Interviewer: The starting design is a 94-residue minibinder against a bacterial BON domain-containing protein.

The target sequence is: MAIITISREMGSSGIPIAHKAAEKLGYTLINGESILKEAVNSGLSPEAIEKADEKPPAFIEREDQEIEADLHKIELIILEAALKGNVIIYGRGGQDLLRDVASVFRVRIIAPFELRVERWAEREWLDPDLARKLVRRSDQQRAGFIKYYFDRDWEDPLGYDLVINTERLTEDTAVKLICEGVRDSYLREQQSSKTQILNDLILRKRVEIGLLTAPGVEDVNVDVSVSDGIVTLHGTAHSEAERREMIKIAGSCPGATDVVDRLRVIEYRTLPDEH

The starting binder is: MPKLTPSQKRRRFIRAIRRFAEREGLSEEVRQFLILFFIIAPGDDDVELVAVRSYPDMLELTGVTPDEISLEAFVDIASDLQDELMEFYENESN

Co-folded model of the target and the binder:
């Protein structure tokens, strides 16, 4: 049950290579479109978004904490797809989200900047100066996203197992390299550890979502970590009752075997220096 | 500068998009769609291309009509927010 992550520079031919590799391997391709569709189907957006005469209630008024939970649900979709296996995760920092999963085959697809600009301009019938702006902006955004969310260097070749430069290699050759690389015997030997690490990542997300969506748990300031099904809660609670509710939420998540309580109860009260 | 927790990073991201949407006079439904869109899209493809593909989903999920936000207007909104998020990522990384 293999997992491939593909990161690419805009205009490097990453999209057609990812599709062709998924077809050849018989793997599911997870990209932005498939994630959005799964989010809608699983009720990330309200399942009551209907074509009726009224606006959907879930998009009318929502707390920031509930919207934050939606961001964790996006990562959960990716992690659950990885757990099923035989998947190509395209973009979204998959290589960094799954960095602790030793069986993941991490691919990066690159090409020289000016060639990528030329390819993009031709593909989209764009003025070359506009194409240059779009390619630069896209690469900068990907690098910024990875740095912000994962504290990683998107361009560091040491974050990948295979880097393919498509300047002089055909798409078919790139696909063959990916298909051969995923069969590596050392990656296959690591597959037994995949399930526990993924289950721990999934459990962490479920606990984070549970805390952010629970009635009566407000202003969540809790770091969640999970190891071998043991959930550790570190942070603050506003009352002893809230602390017990947080522990209950964590312990009720599928896969939780124990909860380690590192919470402090801190009463927030208006004091003279607060206006 | 203390490192932000994963939750703090997400909250700041949500607030950045809220400020943009309020400044641009966008509805709550469009604001929430943009949050979802920019968590899914910016790591994958060119934002303008993804905006074109996602326009039908935007209409369906928000209830906005093409007369209220055209395809071209939505692509422009997405492009402008992408530029603002580039500044956001730079500022938050310093």
């Amino acid at each position: 049950m293999a997992i491939i992550t593909i990161s690419r520079e805009m205009g490097s031919s990453g999209i057609p290579i990812a599709h062709k590799a998924a077809e050849k391997l018989g793997y599911t391709l997870i990209n932005g479109e498939s994630i959005l569709k799964e989010a809608v189907n699983s009720g990330l957006s309200p399942e009551a978004i209907e074509k009726a005469d009224e606006k959907p209630p879930a998009f009318i008024e929502r707390e920031d904490q509930e919207i934050e939970a939606d961001l964790h649900k996006i990562e959960l979709i990716i992690l659950e797809a990885a757990l099923k296996g035989n998947v190509i995760i395209y973009g979204r920092g998959g290589q960094d989200l799954l960095r602790d999963v030793a069986s993941v085959f991490r691919v990066r697809i690159i090409a020289p900047f000016e060639l990528r600009v030329e390819r993009w301009a031709e593909r989209e019938w764009l003025d070359p100066d506009l194409a240059r702006k779009l390619v630069r902006r896209s690469d900068q955004q990907r690098a910024g996203f990875i740095k912000y969310y994962f504290d990683r260097d998107w361009e560091d070749p040491l974050g990948y197992d295979l880097v393919i430069n498509t300047e002089r290699l055909t798409e078919d050759t790139a696909v063959k390299l990916i298909c051969e690389g995923v069969r590596d015997s050392y990656l296959r030997e690591q597959q037994s550890s995949k399930t526990q690490i993924l289950n721990d990542l999934i459990l962490r997300k479920r606990v984070e979502i549970g805390l952010l969506t629970a009635p009566g748990v407000e202003d969540v300031n809790v770091d969640v970590s999970v190891s071998d099904g043991i959930v550790t809660l570190h942070g603050t609670a506003h009352s002893e009752a809230e602390r017990r509710e947080m522990i209950k939420i964590a312990g009720s998540c599928p896969g939780a075997t124990d909860v380690v309580d590192r919470l402090r109860v801190i009463e927030y009260r208006t004091l003279p220096d607060e206006h | 500068m203390p490192k932000l927790t994963p939750s703090q990073k997400r909250r700041r991201f949500i607030r950045a998009i809220r400020r943009f949407a309020e400044r641009e006079g966008l509805s709550e439904e469009v604001r929430q769609f943009l949050i979802l869109f920019f968590i899914i899209a910016p790591g994958d493809d060119d934002v303008e291309l993804v905006a074109v593909r996602s326009y039908p989903d935007m209409l369906e999920l928000t209830g906005v009509t093409p007369d209220e936000i055209s395809l071209e207007a939505f692509v422009d909104i997405a492009s402008d927010l992408q530029d603002e998020l580039m500044e956001f990522y730079e500022n938050e990384s310093n």

How does it sit?

Designer: Helix 1 lies against target Glu68 and Leu71, and helix 2 meets hydrophobic target residues including Ile67 and Ile74. The acidic loop that follows reaches target Arg8 and Arg142, helix 3 touches target Trp120 and Val40, and helix 4 follows the target from Arg137 to Tyr148. None of these binders has been made or assayed, so structures and binding effects alike are predictions.

Interviewer: Each mutant is compared with the reference, the best design so far. What does K9Y do to the start?

Designer: Binder Lys9, in helix 1, rests against target Tyr148 and shares backbone-mediated hydrogen bonds with it. With tyrosine, predicted binding is far weaker. The mutant cannot be placed reliably on the target, so its contacts are unknown, though disrupting the fit at Tyr148 is a plausible cause.

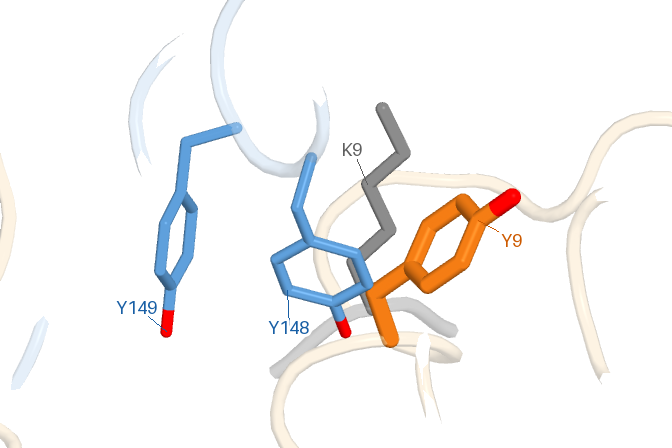
K9Y near target Tyr148 and Tyr149, with the old side chain gray, the new one orange and target residues blue. Here and below, any dashes link polar atoms that lie close in one sampled model; a bond that most other predictions lack is treated as absent in the text.

Interviewer: And L61S, in helix 3?

Designer: Binder Leu61 lies against target Val40 and Phe59. The mutant is predicted to bind worse. Serine keeps Val40 but loses Phe59, as do binder Glu29 and Gln32. A small polar side chain probably covers this greasy patch poorly.

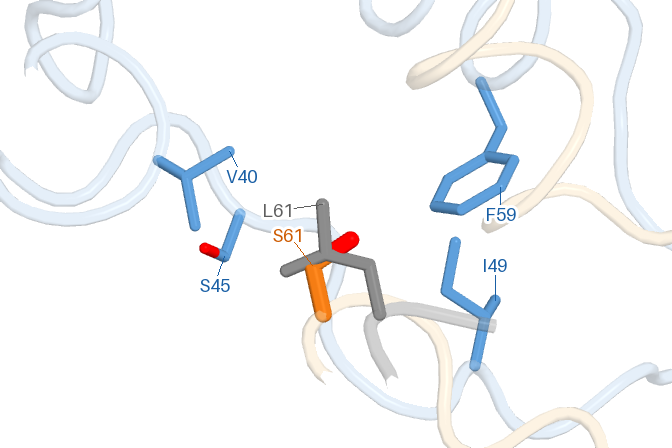
L61S with target Val40, Ser45, Ile49 and Phe59.

Interviewer: What about E60S, next door?

Designer: Binder Glu60 has no consistent contact with the target. Serine comes out behind in the prediction. It grazes target Pro46, while binder Ile39 loses target Tyr149, but the contacts offer no clear explanation.

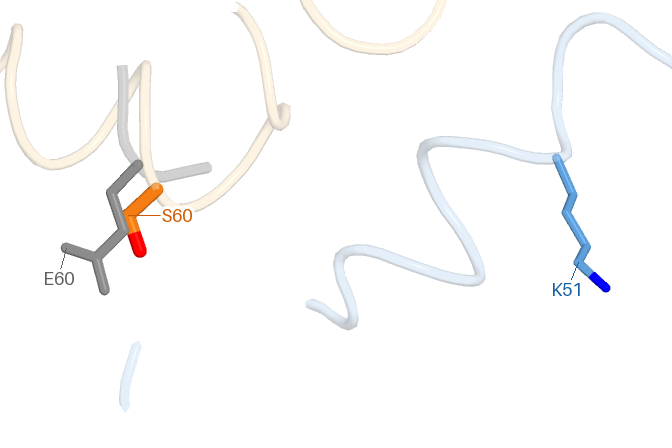
E60S with target Lys51.

Interviewer: How does D44Q fare in the loop?

Designer: Binder Asp44 hydrogen-bonds through its backbone to target Arg8 and Arg142, and also bonds to the backbone of target Gly32. The substitution is predicted to be harmful. Glutamine retains only the Arg142 bond, which suggests that a neutral amide suits this arginine-rich site less well than an acid.

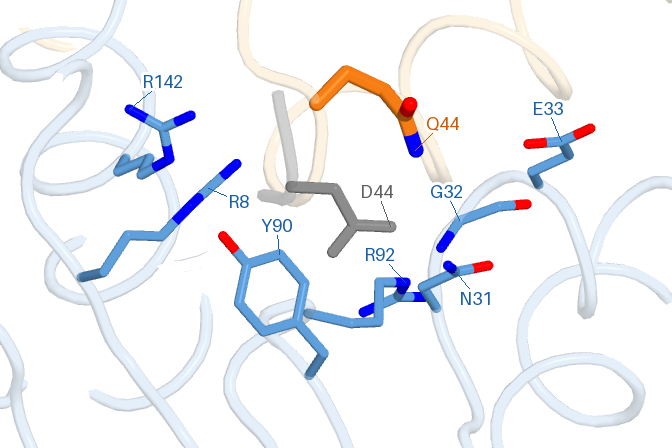
D44Q among target Arg8, Gly32, Tyr90, Arg92 and Arg142.

Interviewer: What happens with M86I, in helix 4?

Designer: Binder Met86 sits against target Gln140 and Gln141. Predicted binding is far stronger with isoleucine, and this mutant replaces the start as the reference. Ile86 keeps those neighbours and adds target Arg137. In the binder's loop, Asp44 gains contact with target Tyr90, and Asp45 a salt bridge to target Arg123. The branched, less flexible side chain may seat helix 4 more snugly, with effects that reach the loop.

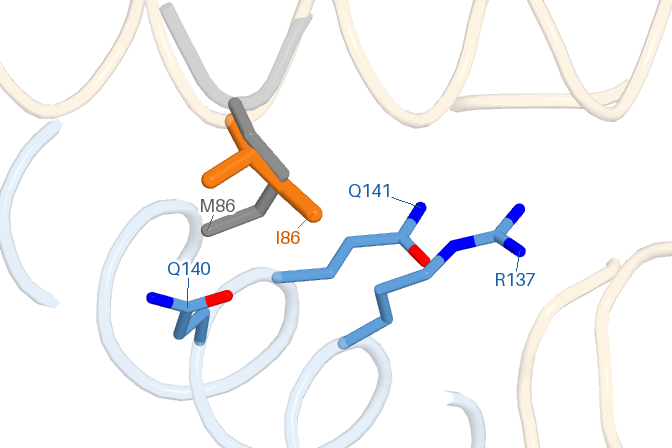
M86I beside target Arg137, Gln140 and Gln141.

Interviewer: With Ile86 carried forward, what does F38R do?

Designer: Binder Phe38, in helix 2, only brushes target Gln141. The mutant is predicted to bind worse. Arginine makes marginal contact with target Arg92 and Gln141, and binder Ile40 loses its backbone hydrogen bond to Arg92. A positive charge so near that arginine may unsettle the neighbouring residues.

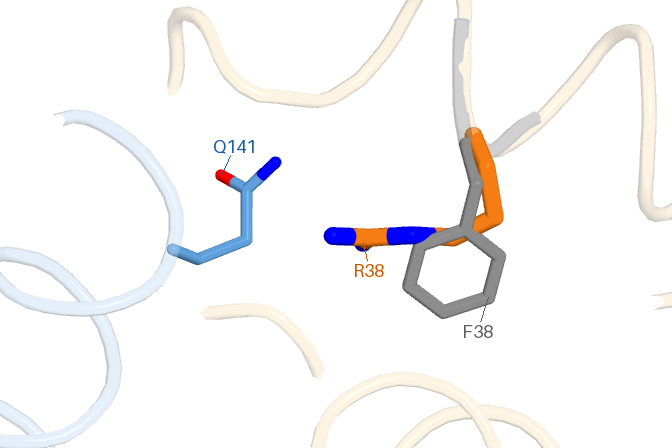
F38R near target Gln141.

Interviewer: Back in the loop, what about D44E?

Designer: In this reference, binder Asp44 forms a salt bridge with target Arg8, bonds through its backbone to Arg8 and Arg142, and touches Ile15 and Tyr90. Predicted binding is about the same, so aspartate stays. Glutamate preserves the salt bridge and hydrogen-bonds to target Tyr90 and the Gly11 backbone. Taken with D44Q, this suggests that charge matters more here than length.

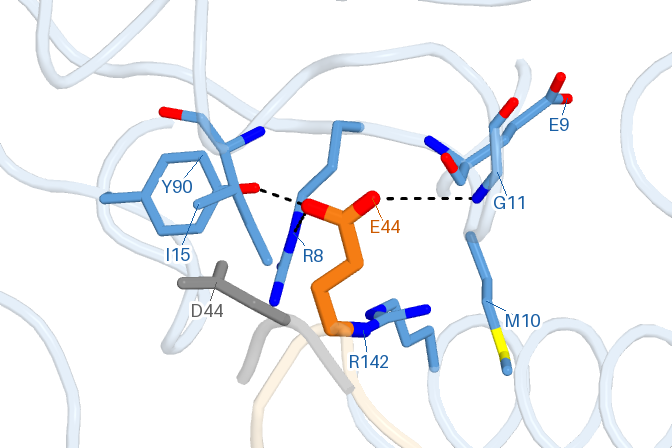
D44E among target Arg8, Gly11, Ile15, Tyr90 and Arg142.

Interviewer: And R31L, in helix 2?

Designer: Binder Arg31 skims target Arg62, Asp64 and Ile67. Leucine comes out ahead in the prediction and joins Ile86 in the reference. It has no persistent target contact, so direct packing does not explain the gain. Leucine may support the helix, or removing a positive charge near target Arg62 may help.

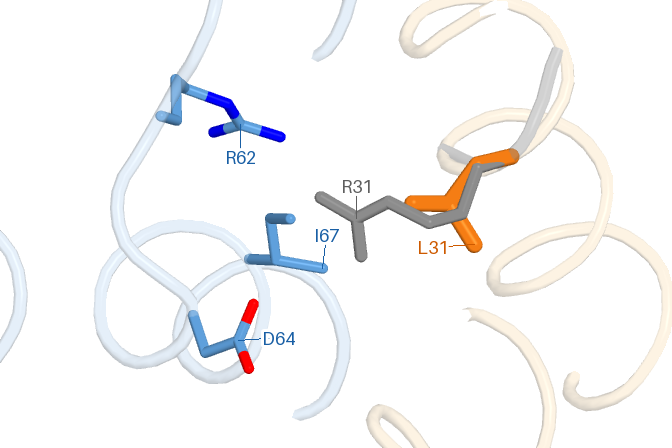
R31L with target Arg62, Asp64 and Ile67.

Interviewer: How does F13M compare with that reference?

Designer: Binder Phe13, in helix 1, leans on target Tyr149. Predicted binding is weaker with methionine. It still reaches Tyr149, but binder Ile39 no longer does, and binder Arg10 loses its salt bridge to target Glu75. The ring may organize its neighbours in a way that a flexible chain cannot.

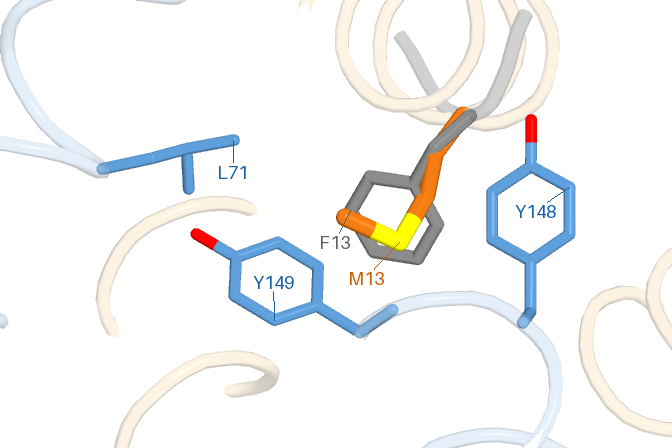
F13M beside target Leu71, Tyr148 and Tyr149.

Interviewer: What about I40L, P42D and I86A together?

Designer: Binder Ile40 nestles against target Gly32, Ile35, Leu36 and Ile74, with a backbone bond to Arg92. Binder Pro42 touches target Gln141 and bonds through its backbone to Arg142, while binder Ile86 covers target Arg137, Gln140 and Gln141. The combination is predicted to bind far worse.

Leu40 loses Gly32 and the Arg92 bond, Asp42 gains a salt bridge to target Arg8, and Ala86 has no lasting contact. Lost packing probably outweighs the new charge pair, though no single substitution can be blamed.

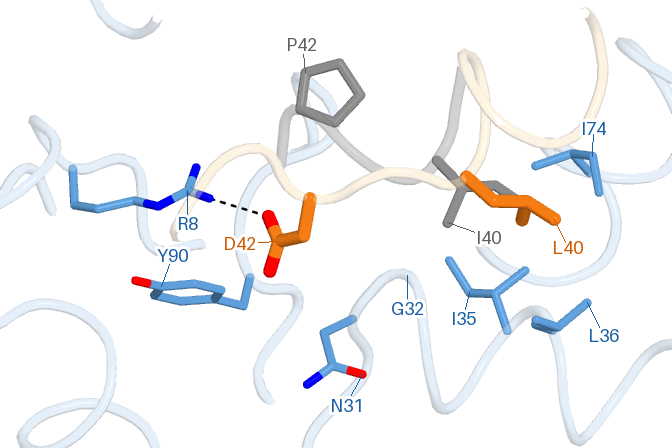
I40L and P42D with target Arg8, Gly32, Ile35, Leu36, Ile74 and Tyr90.

Interviewer: What does V47T do in helix 3?

Designer: Binder Val47 lightly touches target Gln141. The substitution is predicted to be harmless but no real help, so valine stays. Threonine, similar in shape but polar, hydrogen-bonds to Gln141, while binder Asp46 loses target Leu134. The new bond may merely replace one to water.

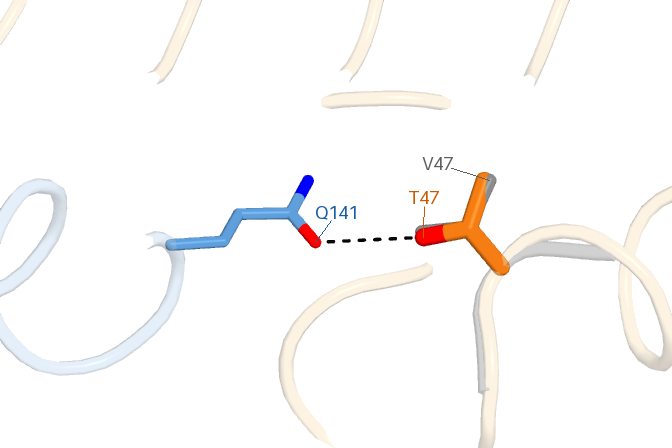
V47T beside target Gln141.

Interviewer: And E28P?

Designer: Binder Glu28, in helix 2, rests against target Glu61. Proline comes out behind in the prediction. It holds no regular contact with the target, and its ring, which constrains the backbone, may also alter the early part of the helix.

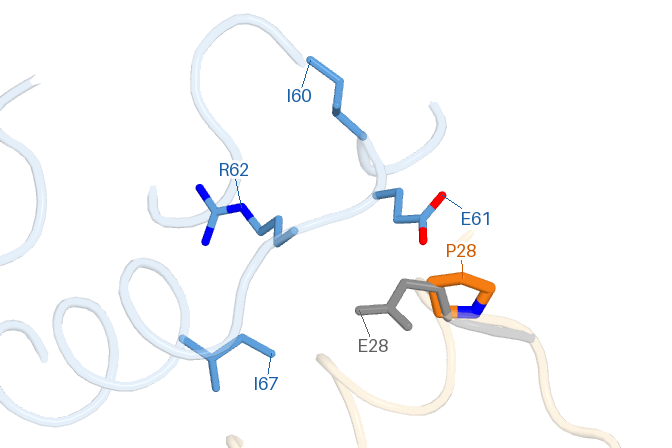
E28P with target Ile60, Glu61, Arg62 and Ile67.

Interviewer: How does Y89V fare?

Designer: Binder Tyr89, in helix 4, lies across target Gly144, Phe145 and Tyr148. Predicted binding is far weaker. Valine keeps Gly144 and Tyr148 but misses Phe145. Glycine leaves a hollow in a helix surface, and a large ring probably fills it while reaching the aromatic residues around it.

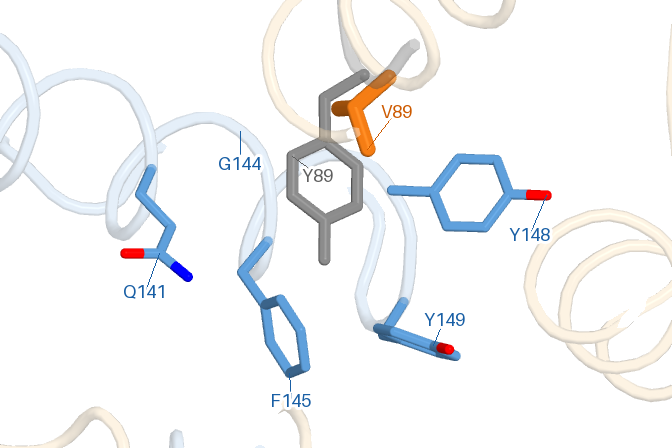
Y89V against target Gln141, Gly144, Phe145, Tyr148 and Tyr149.

Interviewer: What about D45N, in the loop?

Designer: Binder Asp45 has only glancing contacts here, with target Arg8, Ile15, Trp120, Arg123 and Arg142. Asparagine is predicted to be harmful. Its contacts are similarly light, and binder Leu36, Ile40 and Pro42 each lose some packing. The acid probably attracts the nearby arginines even without a steady salt bridge.

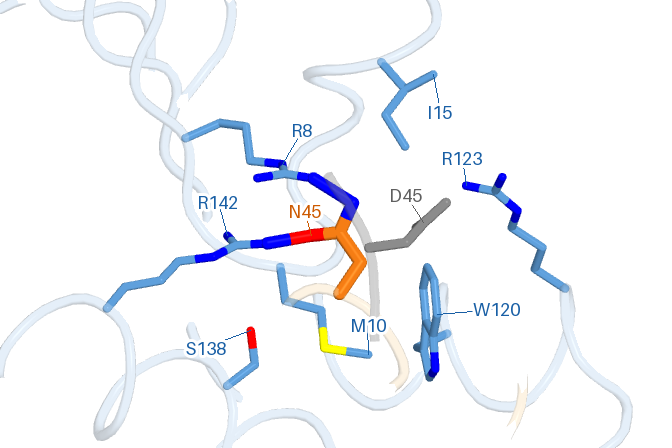
D45N among target Arg8, Met10, Ile15, Trp120, Arg123 and Arg142.

Interviewer: Returning to helix 1, what does F13V do?

Designer: Binder Phe13 contacts target Tyr149 in the reference. The mutant is predicted to bind worse. Valine touches target Tyr148 instead, and the binder's loop gains some contacts without making up the difference. Since methionine also falls behind, hydrophobicity alone seems insufficient without the aromatic ring.

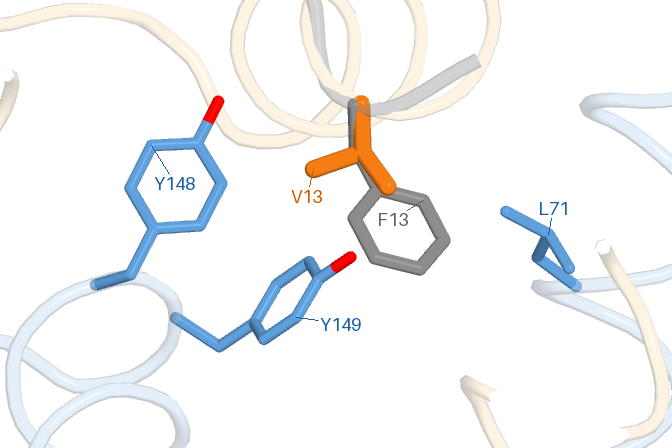
F13V beside target Leu71, Tyr148 and Tyr149.

Interviewer: What happens when I35V, I39Y and A41F are combined?

Designer: In helix 2, binder Ile35 touches target Ile67, and binder Ile39 meets target Leu71, Ile74 and Tyr149. Binder Ala41, in the loop, grazes target Arg92. The mutant is predicted to bind better, and all three substitutions enter the reference.

Val35 keeps Ile67 and adds target Leu71. Tyr39 retains isoleucine's partners, reaches target Phe145, and hydrogen-bonds to target Glu75 and Arg92. Phe41 settles against target Gly32 and Glu33, while binder Ile40 loses its backbone bond to Arg92. Tyrosine plausibly suits a site that mixes hydrophobic and charged groups, but the gain belongs to the set.

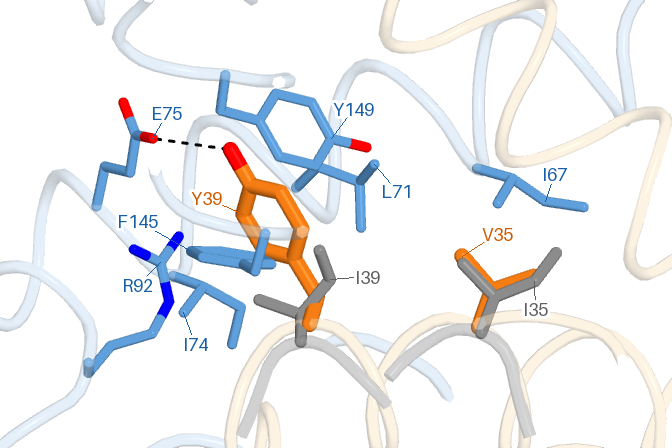
I39Y and I35V with target Ile67, Leu71, Ile74, Glu75, Arg92, Phe145 and Tyr149.

Interviewer: And R18A, E28D and Y39K together?

Designer: Binder Arg18, in helix 1, forms a salt bridge with target Asp64, binder Glu28 now brushes target Ile67, and Tyr39 sits as just described. The mutant comes out about level in the prediction, leaving the reference unchanged.

Ala18 loses the bridge, and Asp28 just reaches target Glu63. Lys39 gives up target Arg92, Phe145 and Tyr149, but lies along Leu71 and Ile74 and pairs with Glu75. That new salt bridge may offset the losses, although the separate effects are unresolved.

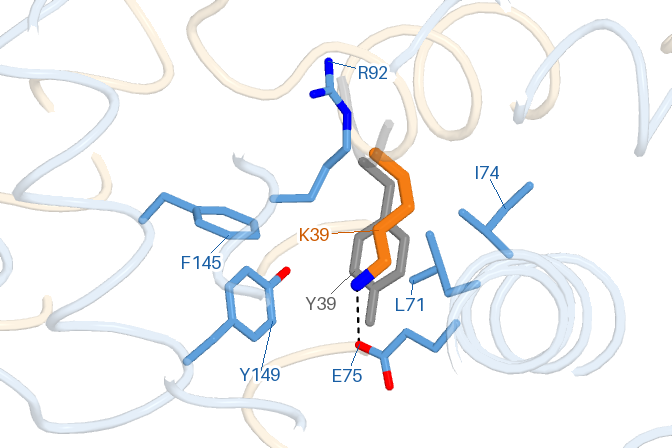
Y39K among target Leu71, Ile74, Glu75, Arg92, Phe145 and Tyr149.

Interviewer: Which design is best overall?

Designer: The one carrying R31L, I35V, I39Y, A41F and M86I. It is predicted to bind far better than the start, and its interface is modelled with confidence.

Its sequence is: MPKLTPSQKRRRFIRAIRRFAEREGLSEEVLQFLVLFFYIFPGDDDVELVAVRSYPDMLELTGVTPDEISLEAFVDIASDLQDELIEFYENESN

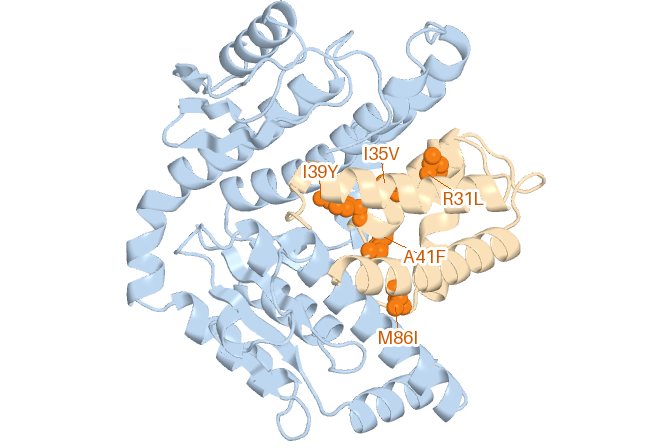
The whole final complex, with the target pale blue, the binder pale orange and side chains that differ from the start as orange spheres.

Interviewer: What does this target want from a binder?

Designer: The predictions favor close hydrophobic packing around an acidic loop. The clearest preferences are in binder helix 4: isoleucine at 86 against target Arg137, Gln140 and Gln141, and tyrosine at 89 over target Gly144 and Phe145. They also favor keeping binder Lys9 and Phe13 against target Tyr148 and Tyr149, and binder Leu61 on target Val40.

Binder positions 44 and 45 do best with negative charge facing the target's arginines, and either acid serves at 44. Binder position 39 seems suited to a side chain that covers target Leu71 and Ile74 and offers a polar tip to Glu75. That evidence comes only from combined substitutions, as does the case for binder Val35, Ile40 and Phe41.

The predictions argue against shrinking the large packing residues at binder positions 13, 61 and 89, neutralizing the loop, or placing arginine at 38 or proline at 28. Binder residues with little direct contact deserve care too, since leucine is favored over arginine at 31, and glutamate over serine at 60.